The target is the YhbY family RNA-binding protein from a Tissierellia bacterium, and the sequence used here may be a single domain of it: MISGKDRSYLKGLAHNLQPLLHIGKNGLSESFYAEADKILDDHELVKFAILDAADLKAKPTANQVAEALEAEFIQAVGKKFVLYRRSRTLSAADRIRLP

The starting binder is a nanobody, with residues numbered sequentially along the chain: QVQLQESGGGLVQAGESLRLSCAASGGTFSNYDMGWFRQAPGKEREFVASILRYGITQYAMDFVKGRFTISRDNSKNTLYLQMNSLKPEDTAVYYCAAARNANVLISGQPSTYWGQGTQVTVSS

Here is the predicted structure of the unmutated complex.
Amino acid sequence: MISGKDRSYLKGLAHNLQPLLHIGKNGLSESFYAEADKILDDHELVKFAILDAADLKAKPTANQVAEALEAEFIQAVGKKFVLYRRSRTLSAADRIRLP
Amino acid sequence: QVQLQESGGGLVQAGESLRLSCAASGGTFSNYDMGWFRQAPGKEREFVASILRYGITQYAMDFVKGRFTISRDNSKNTLYLQMNSLKPEDTAVYYCAAARNANVLISGQPSTYWGQGTQVTVSS
Repeated sequence: MISGKDRSYLKGLAHNLQPLLHIGKNGLSESFYAEADKILDDHELVKFAILDAADLKAKPTANQVAEALEAEFIQAVGKKFVLYRRSRTLSAADRIRLP
Repeated sequence: QVQLQESGGGLVQAGESLRLSCAASGGTFSNYDMGWFRQAPGKEREFVASILRYGITQYAMDFVKGRFTISRDNSKNTLYLQMNSLKPEDTAVYYCAAARNANVLISGQPSTYWGQGTQVTVSS
């Protein structure tokens, strides 16, 4: 659970992020969720891109993925969305330092 | 605790190339996301490029992406920056950086490990 101040900070960090995961024609598959779960544990703040072949809308997809992975929805713009989840595998020193 | 040492800087003419190296020690290199930053006199340190432990690369600007190539060799615990078509505006101290979290790395948060820097000077 993150504060409004934390959310604003994370939105700022996300501005120039490159997508780490792409959602293609296979949609929200089991393999997608497994990969997303690992990437969230590694980086905590992750931008996703929805490819045209997926035929998915960003905000509904982001909410579905966030709920499934117990992640925080940060933003959705165009065909991209950003999720945040505090890592369970990184030490406190290696996690994003929130204000 | 990873330790980083840059090399390969120097004085070059505009249009020439340089390859920077960063030797890493004291940690498991393959567990780190790696990056290059630079700082010109009187300016803030700025992100240049990163390469994640998954091999995904990110570049600060398309202009830099077209001239600079980041790479890593995990068997040699070494990060590289190939800089082509250098311009006087590329003059800066270039820093190697490492973090366990790409967002920590790109934002330069306190848990980022930094090298000492290597000077690159491009004359016209």

No laboratory binding measurements stand behind what follows; the structures and the effects of every mutation are computed predictions.

The first round made two mutations in the third binding loop (CDR3), Arg100 to Thr and Ser111 to Arg. In the parent, binder Arg100 packed on target Leu90 and Asp94, while the side chain of Ser111 hydrogen-bonded to the backbone of target Ala93. In silico, the double variant's affinity declined relative to the parent, which was kept. The model gave no reliable placement for either new residue. Threonine is shorter and uncharged, and arginine is far bulkier than serine, so either change could have hurt; the pair cannot be separated.

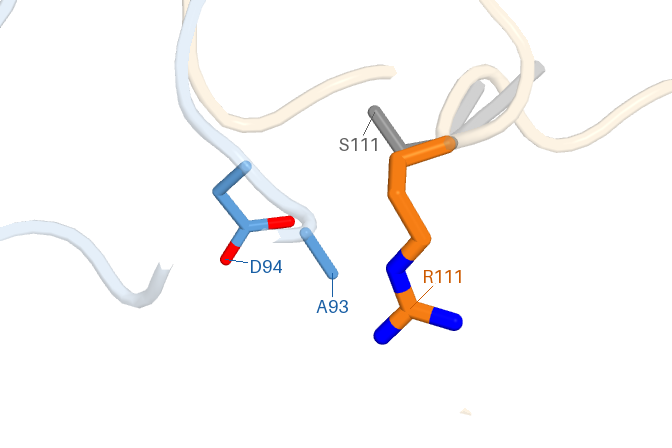
Close-up of Ser111 to Arg, with the old side chain in gray, the new one in orange and target residues Ala93 and Asp94 in blue. Dashes in these pictures mark polar contacts in a single prediction; some don't hold up in repeat predictions, and the text doesn't count them.

The second round turned to CDR1, with Asp33 to Asn. Asp33 sat at the edge of the interface, making only slight contact with target His43. Against the target, the variant was predicted to perform on par with the parent, and the parent stayed. Asn33 kept the same slight contact. Elsewhere, binder Gln58 gained a hydrogen bond to the backbone of target Asn16, while Arg53 lost its packing on Asp42. The two side chains are nearly the same size, which probably explains why so little changed.

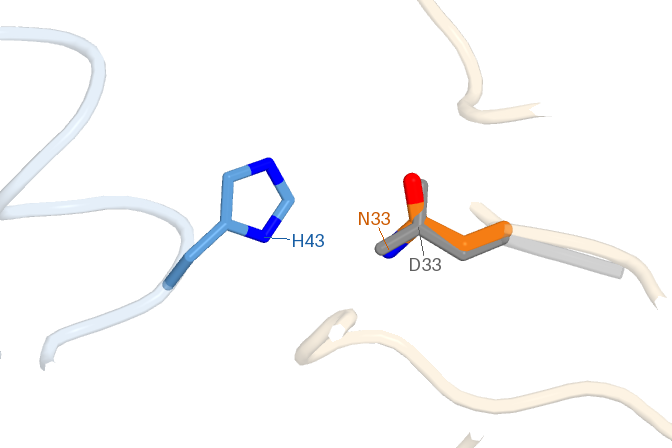
Close-up of Asp33 to Asn, with target His43 drawn.

Next came Asn101 to Phe in CDR3. Asn101 packed on target His43 and Leu90, and its side chain hydrogen-bonded to Glu44 and to the backbone of His43. Asn101 to Phe in the binder, when compared with the parent, was predicted to produce looser binding, so the parent was retained. Phe101 could not be placed with confidence. A likely reason is that phenylalanine is bulky and has no polar group to replace the lost hydrogen bonds.

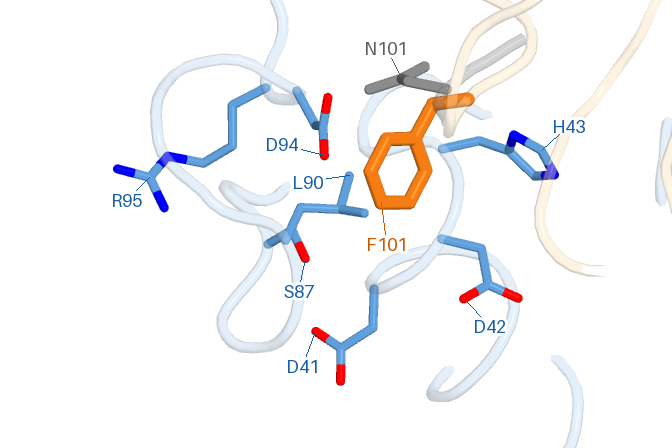
Close-up of Asn101 to Phe, laid onto the earlier design's pose, with target residues Asp41, Asp42, His43, Ser87, Leu90, Asp94 and Arg95 drawn.

The fourth round changed Gly108 to Gln, also in CDR3. Gly108 had no lasting contact with the target. In silico, the variant's affinity improved greatly over the parent, and it became the new parent. Yet Gln108 made no lasting contact either. Around it, Gln58 gained packing on Leu17, Val104 on Asp94, and Gln109 exchanged its hydrogen bond to Tyr9 for one to the backbone of Arg95. Arg100 lost its packing on Leu90, and Ala102 its backbone hydrogen bond to His43. These mixed shifts do not explain so large a gain.

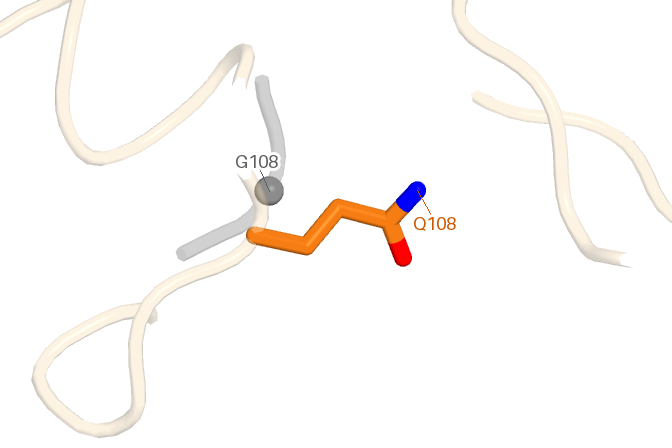
Close-up of Gly108 to Gln, with no target residue near enough to be drawn.

Two CDR2 mutations followed together, Ile56 to Leu and Gln58 to Ile. Ile56 packed on target Leu20, and Gln58 on Leu17 and Gln18. Against the target, the double variant was predicted to perform far worse than the parent, which was kept. Leu56 still packed on Leu20, but Ile58 reached only Gln18. In CDR3, Val104 lost its packing on Asp94 and Asn101 its packing on Leu90. Replacing polar glutamine with a greasy side chain beside Gln18 may have contributed, but the contacts do not account for the size of the drop.

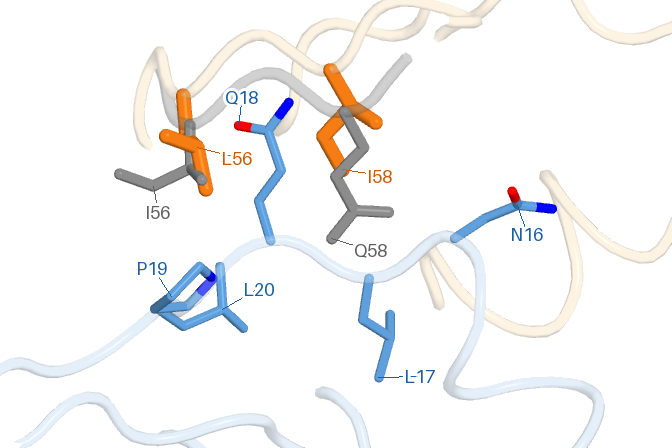
Close-up of Ile56 to Leu and Gln58 to Ile, with target residues Asn16, Leu17, Gln18, Pro19 and Leu20 drawn.

The sixth round took Arg53 to Ser, again in CDR2. Arg53 formed a salt bridge with target Asp42. Arg53 to Ser in the binder, when compared with the parent, was predicted to produce looser binding, and the parent remained in place. Ser53 made no lasting contact. Arg100 regained packing on Leu90, but Val104 lost its packing on Asp94. The simplest inference is that serine, short and uncharged, could not replace the salt bridge.

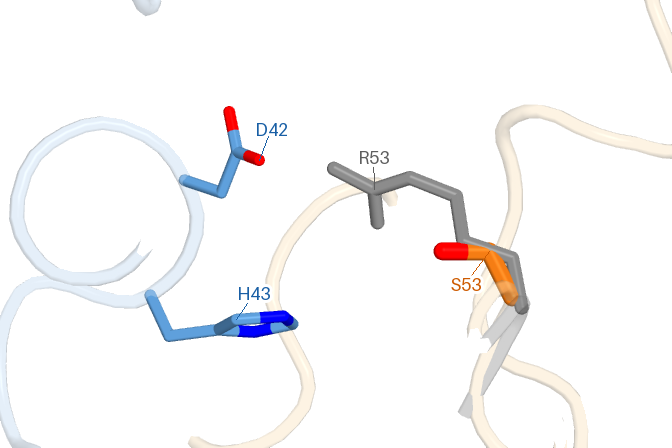
Close-up of Arg53 to Ser, with target residues Asp42 and His43 drawn.

Then Val104 to Ile and Gln109 to Gly were made together in CDR3. Val104 packed on target Asp94 and Arg95. Gln109 packed on Ile96 and Arg97, and its side chain hydrogen-bonded to the backbone of Arg95 and Arg97. In silico, the double variant's affinity declined steeply relative to the parent, which was not replaced. Neither new residue had a dependable position. Glycine has no side chain with which to make glutamine's contacts, a probable cause, though the isoleucine was not tested separately.

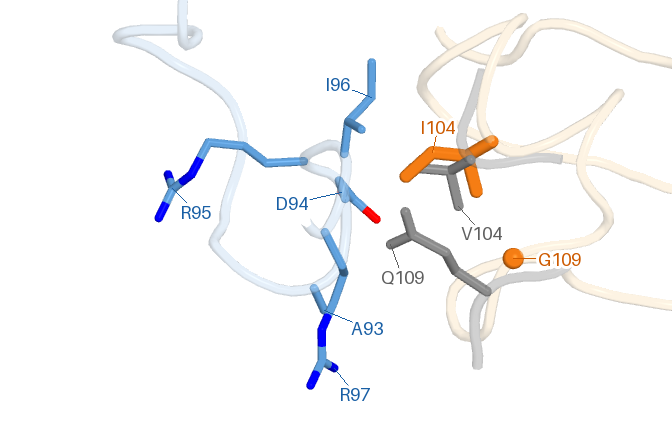
Close-up of Val104 to Ile and Gln109 to Gly, with target residues Ala93, Asp94, Arg95, Ile96 and Arg97 drawn.

The eighth round brought back Asp33 to Asn, now paired with Ala102 to Leu in CDR3. In this parent Asp33 hydrogen-bonded to target His43, which Ala102 only grazed. Against the target, the double variant was predicted to perform better than the parent, and it was carried forward. Asn33 kept only a slight contact with His43, but Leu102 packed on that residue and its backbone hydrogen-bonded to it. Leucine's larger nonpolar surface may have helped. Asp33 to Asn had been neutral alone in an earlier parent, which fits that reading without proving it.

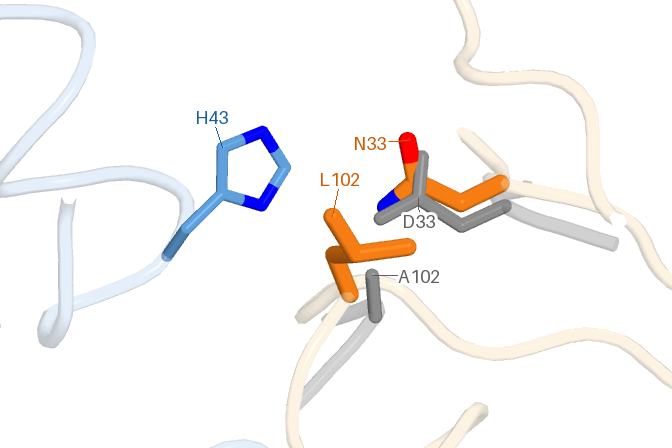
Close-up of Asp33 to Asn and Ala102 to Leu, with target His43 drawn.

Asn101 was then changed to Gln. In the new parent, Asn101 packed on target His43, and its side chain hydrogen-bonded to Glu44 and to the backbone of His43 and Asp94. Asn101 to Gln in the binder, when compared with the parent, was predicted to produce much looser binding, so the parent stood. The model offered no trustworthy position for Gln101. Glutamine carries the same amide group on a longer side chain, suggesting that length matters here as well as polarity.

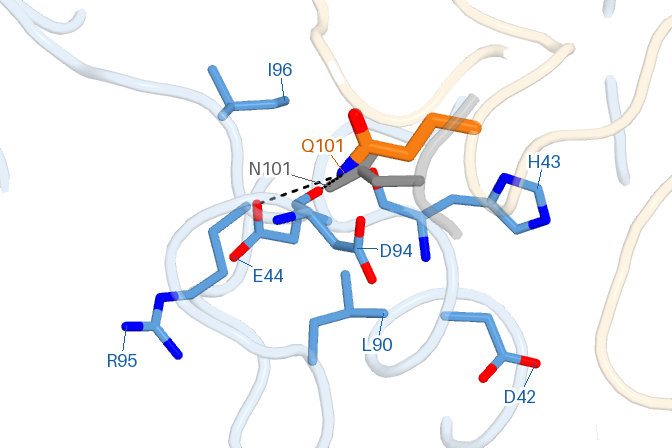
Close-up of Asn101 to Gln, with target residues Asp42, His43, Glu44, Leu90, Asp94, Arg95 and Ile96 drawn.

The tenth round combined Asn101 to Arg with Asn103 to Tyr. Asn101 had the contacts just described; Asn103 packed on target Leu45 and Ile96, and its side chain hydrogen-bonded to the backbone of His43 and Leu45. In silico, the double variant's affinity declined sharply relative to the parent, which was kept. Neither replacement settled into a clear position. Both are much larger than asparagine, so crowding is plausible, but the two effects cannot be divided.

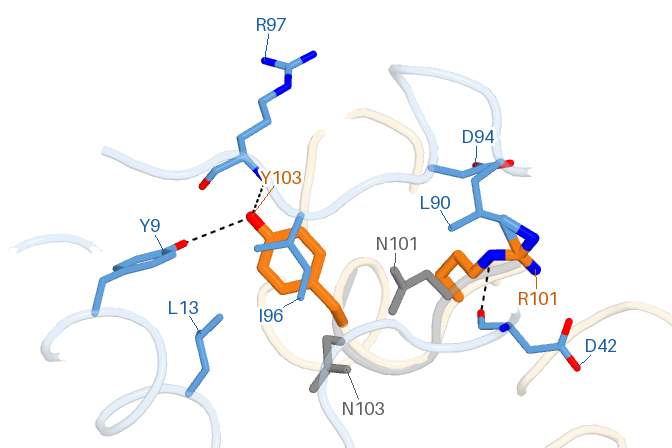
Close-up of Asn101 to Arg and Asn103 to Tyr, with target residues Tyr9, Leu13, Asp42, Leu90, Asp94, Ile96 and Arg97 drawn.

Gln109 to Tyr came next. Gln109 hydrogen-bonded to target Tyr9 and to the backbone of Arg97, and packed on Arg97. Against the target, the variant was predicted to perform far worse than the parent, which was left unchanged. Tyr109 had no well-defined place in the model. Tyrosine is bulkier and lacks glutamine's amide, so it probably could not take over the same contacts.

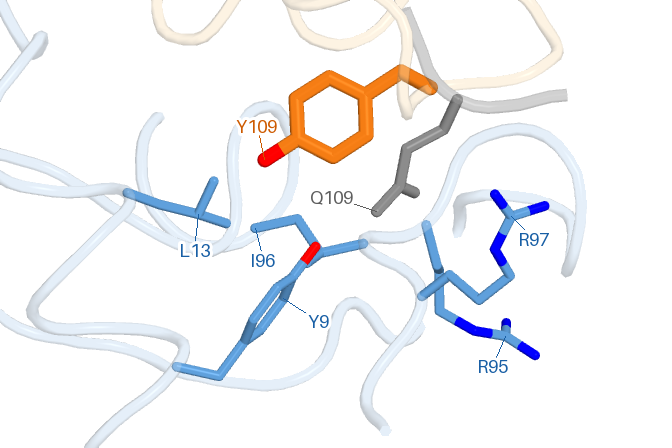
Close-up of Gln109 to Tyr, with target residues Tyr9, Leu13, Arg95, Ile96 and Arg97 drawn.

The twelfth round made a small change, Ser111 to Thr. Ser111 packed on target Ala93 and its side chain hydrogen-bonded to that residue's backbone. Ser111 to Thr in the binder, when compared with the parent, was predicted to produce equivalent binding, and the parent was retained. Thr111 kept both contacts. Threonine shares serine's hydroxyl group, and its extra methyl group appears to have been tolerated.

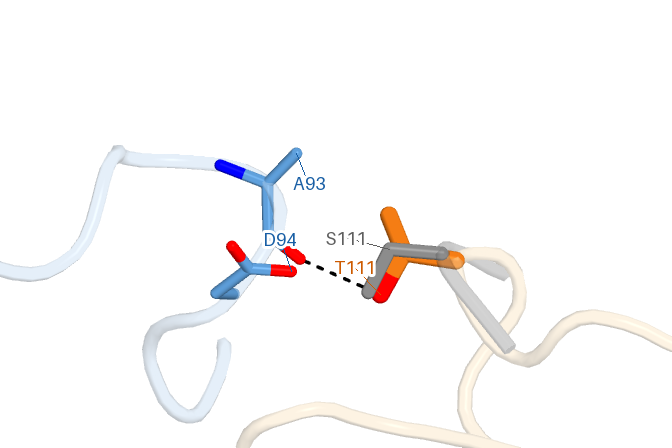
Close-up of Ser111 to Thr, with target residues Ala93 and Asp94 drawn.

Asn101 to Lys and Val104 to Trp were then combined. Asn101 still made its hydrogen bonds to Glu44 and to the backbone of His43 and Asp94; Val104 lay lightly against Asp94, Arg95 and Ile96. In silico, the double variant's affinity fell far below the parent's, and the parent continued. Neither side chain could be located reliably. Lysine is longer and charged, and tryptophan much larger than valine; either may have been harmful.

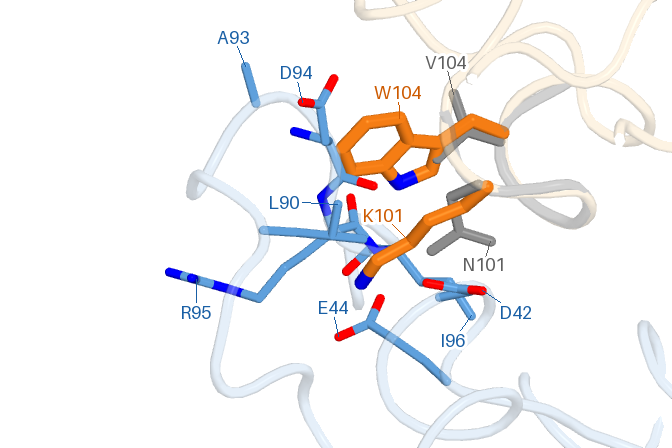
Close-up of Asn101 to Lys and Val104 to Trp, laid onto the earlier design's pose, with target residues Asp42, Glu44, Leu90, Ala93, Asp94, Arg95 and Ile96 drawn.

The next pair was Asn33 to Tyr and Ile56 to Leu. Asn33 had slight contact with target His43, and Ile56 with Leu20. Against the target, the double variant was predicted to perform far worse than the parent, which stayed. No firm position emerged for either residue. Tyrosine's bulk is one possible cause, but the leucine came with it.

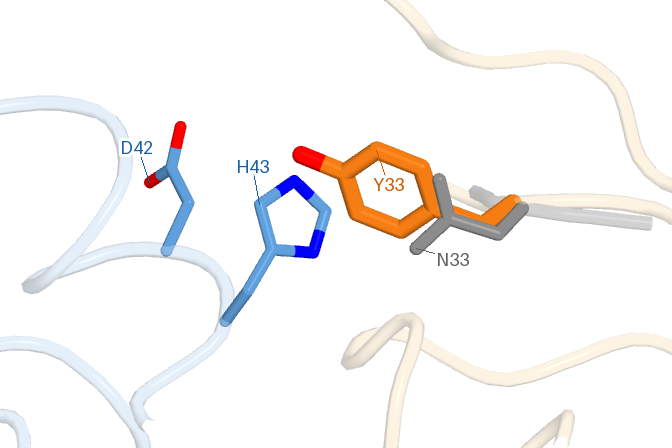
Close-up of Asn33 to Tyr, with target residues Asp42 and His43 drawn.

Asn101 to Leu followed, at the residue that packed on His43 and hydrogen-bonded to Glu44 and two backbone positions. Asn101 to Leu in the binder, when compared with the parent, was predicted to produce far looser binding, so the parent was kept. Leu101 had no reliable placement. Leucine is close to asparagine in size but nonpolar, which points to the lost hydrogen bonds.

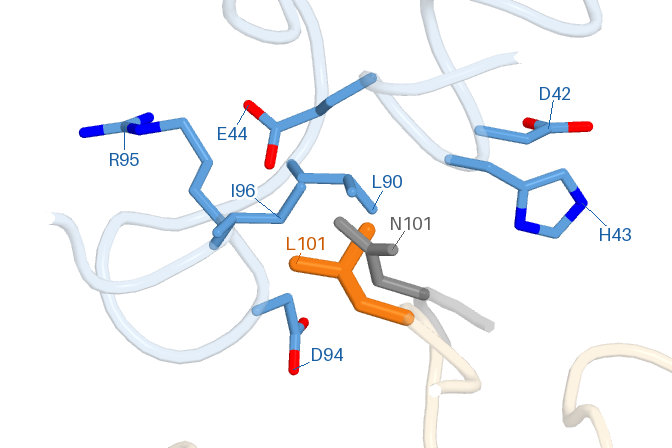
Close-up of Asn101 to Leu, laid onto the earlier design's pose, with target residues Asp42, His43, Glu44, Leu90, Asp94, Arg95 and Ile96 drawn.

The sixteenth round trimmed the same residue, Asn101 to Ala, removing the amide that bonded to Glu44 and to the backbone of His43 and Asp94. In silico, the variant's affinity declined severely relative to the parent, which remained. Ala101 was not confidently placed. Alanine is small enough to avoid crowding, so the missing polar group is again the likelier explanation.

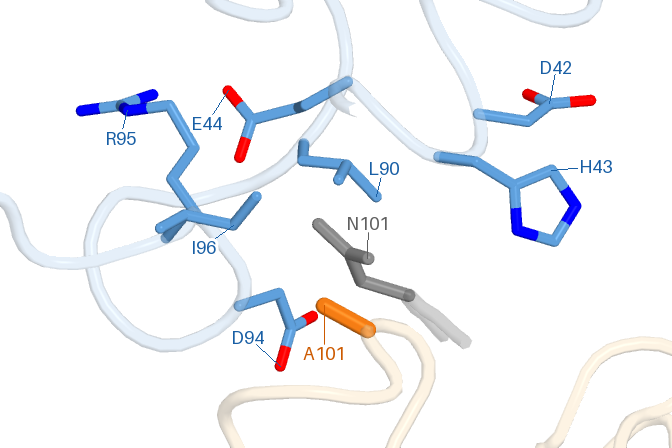
Close-up of Asn101 to Ala, with target residues Asp42, His43, Glu44, Leu90, Asp94, Arg95 and Ile96 drawn.

Asn33 to Tyr was then tried with Thr57 to Leu in CDR2. Asn33 touched target His43 lightly, as Thr57 did Gln18. Against the target, the double variant was predicted to perform far worse than the parent, which was kept. Neither new residue was clearly resolved. Tyrosine at position 33 had now accompanied two large predicted losses, each time with a partner, so suspicion falls on it without proof.

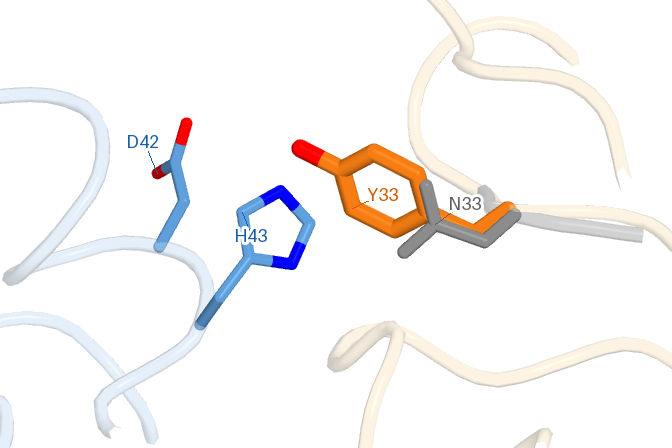
Close-up of Asn33 to Tyr, with target residues Asp42 and His43 drawn.

Asn103 to Tyr was next tested alone. Asn103 packed on target Leu45 and Ile96, and its side chain hydrogen-bonded to the backbone of His43 and Leu45. Asn103 to Tyr in the binder, when compared with the parent, was predicted to produce much looser binding, and the parent was retained. Tyr103 packed on Leu13, Leu17, Leu45 and Ile96, but both backbone hydrogen bonds vanished, as did Asn101's bond to the backbone of Asp94. The added packing apparently did not repay the lost polar contacts.

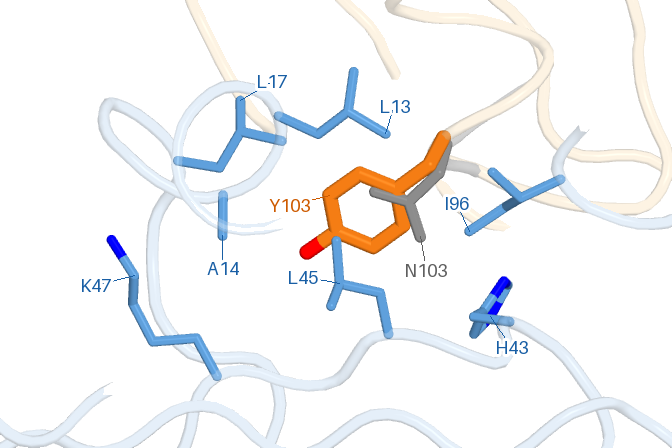
Close-up of Asn103 to Tyr, with target residues Leu13, Ala14, Leu17, His43, Leu45, Lys47 and Ile96 drawn.

The nineteenth round changed Ser107 to Leu in CDR3. Ser107 made only faint contact with target Tyr9 and Leu13. In silico, the variant's affinity improved over the parent, and it replaced the parent. Leu107 packed on Leu13, a good match of nonpolar side chains that may underlie the gain. Val104 also gained packing on Asp94, and Gln109 exchanged its bond to Tyr9 for one to the backbone of Arg95; Asn101 lost its bond to the backbone of His43, and Asn103 its packing on Leu45.

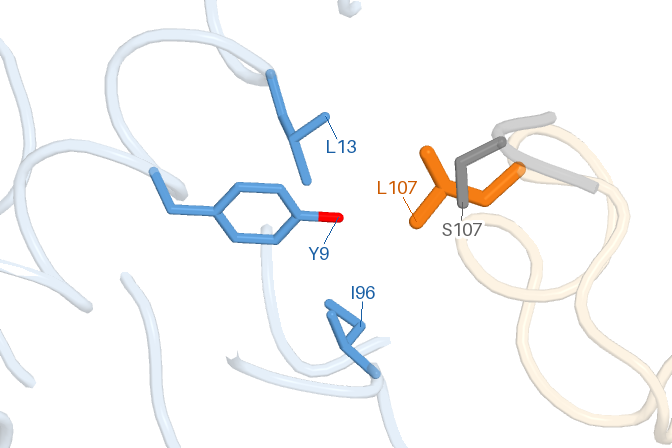
Close-up of Ser107 to Leu, with target residues Tyr9, Leu13 and Ile96 drawn.

That last variant was the best overall, predicted to bind far better than the starting design. It carries Asp33 to Asn, Ala102 to Leu, Ser107 to Leu and Gly108 to Gln: QVQLQESGGGLVQAGESLRLSCAASGGTFSNYNMGWFRQAPGKEREFVASILRYGITQYAMDFVKGRFTISRDNSKNTLYLQMNSLKPEDTAVYYCAAARNLNVLILQQPSTYWGQGTQVTVSS

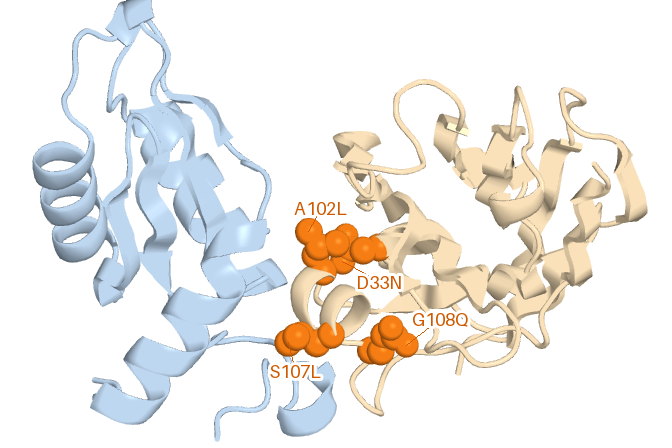
The whole final complex, with the target in pale blue, the binder in pale orange and the side chains that differ from the start shown as orange spheres.

The predictions favor a binder that meets this target with a polar CDR3 framed by a few nonpolar contacts. Asn101 is the most demanding position: all six replacements were predicted to weaken binding, four of them alone, so a short amide side chain facing His43, Glu44 and Asp94 is favored. Asn103 likewise seems to need its amide for the backbone of His43 and Leu45, and tyrosine is best avoided there. At position 109, glutamine suits the backbone of Arg95 and Arg97; tyrosine was predicted to be harmful, and glycine was too, though alongside another change. Position 111 favors a small hydroxyl side chain, serine or threonine, beside Ala93.

In CDR2, a positive charge at position 53 is favored opposite Asp42. Gln58 looks worth keeping near Gln18, though its replacement was tested only with a second mutation. Nonpolar side chains are favored where the target is nonpolar: leucine at 107 against Leu13 and, less certainly, leucine at 102 near His43 and Leu20. Glutamine at 108 is strongly favored for reasons the contacts leave open. Position 33 accepts aspartate or asparagine, while tyrosine there is a doubtful choice. Above all, the predictions warn against trading well-placed polar contacts for bulk.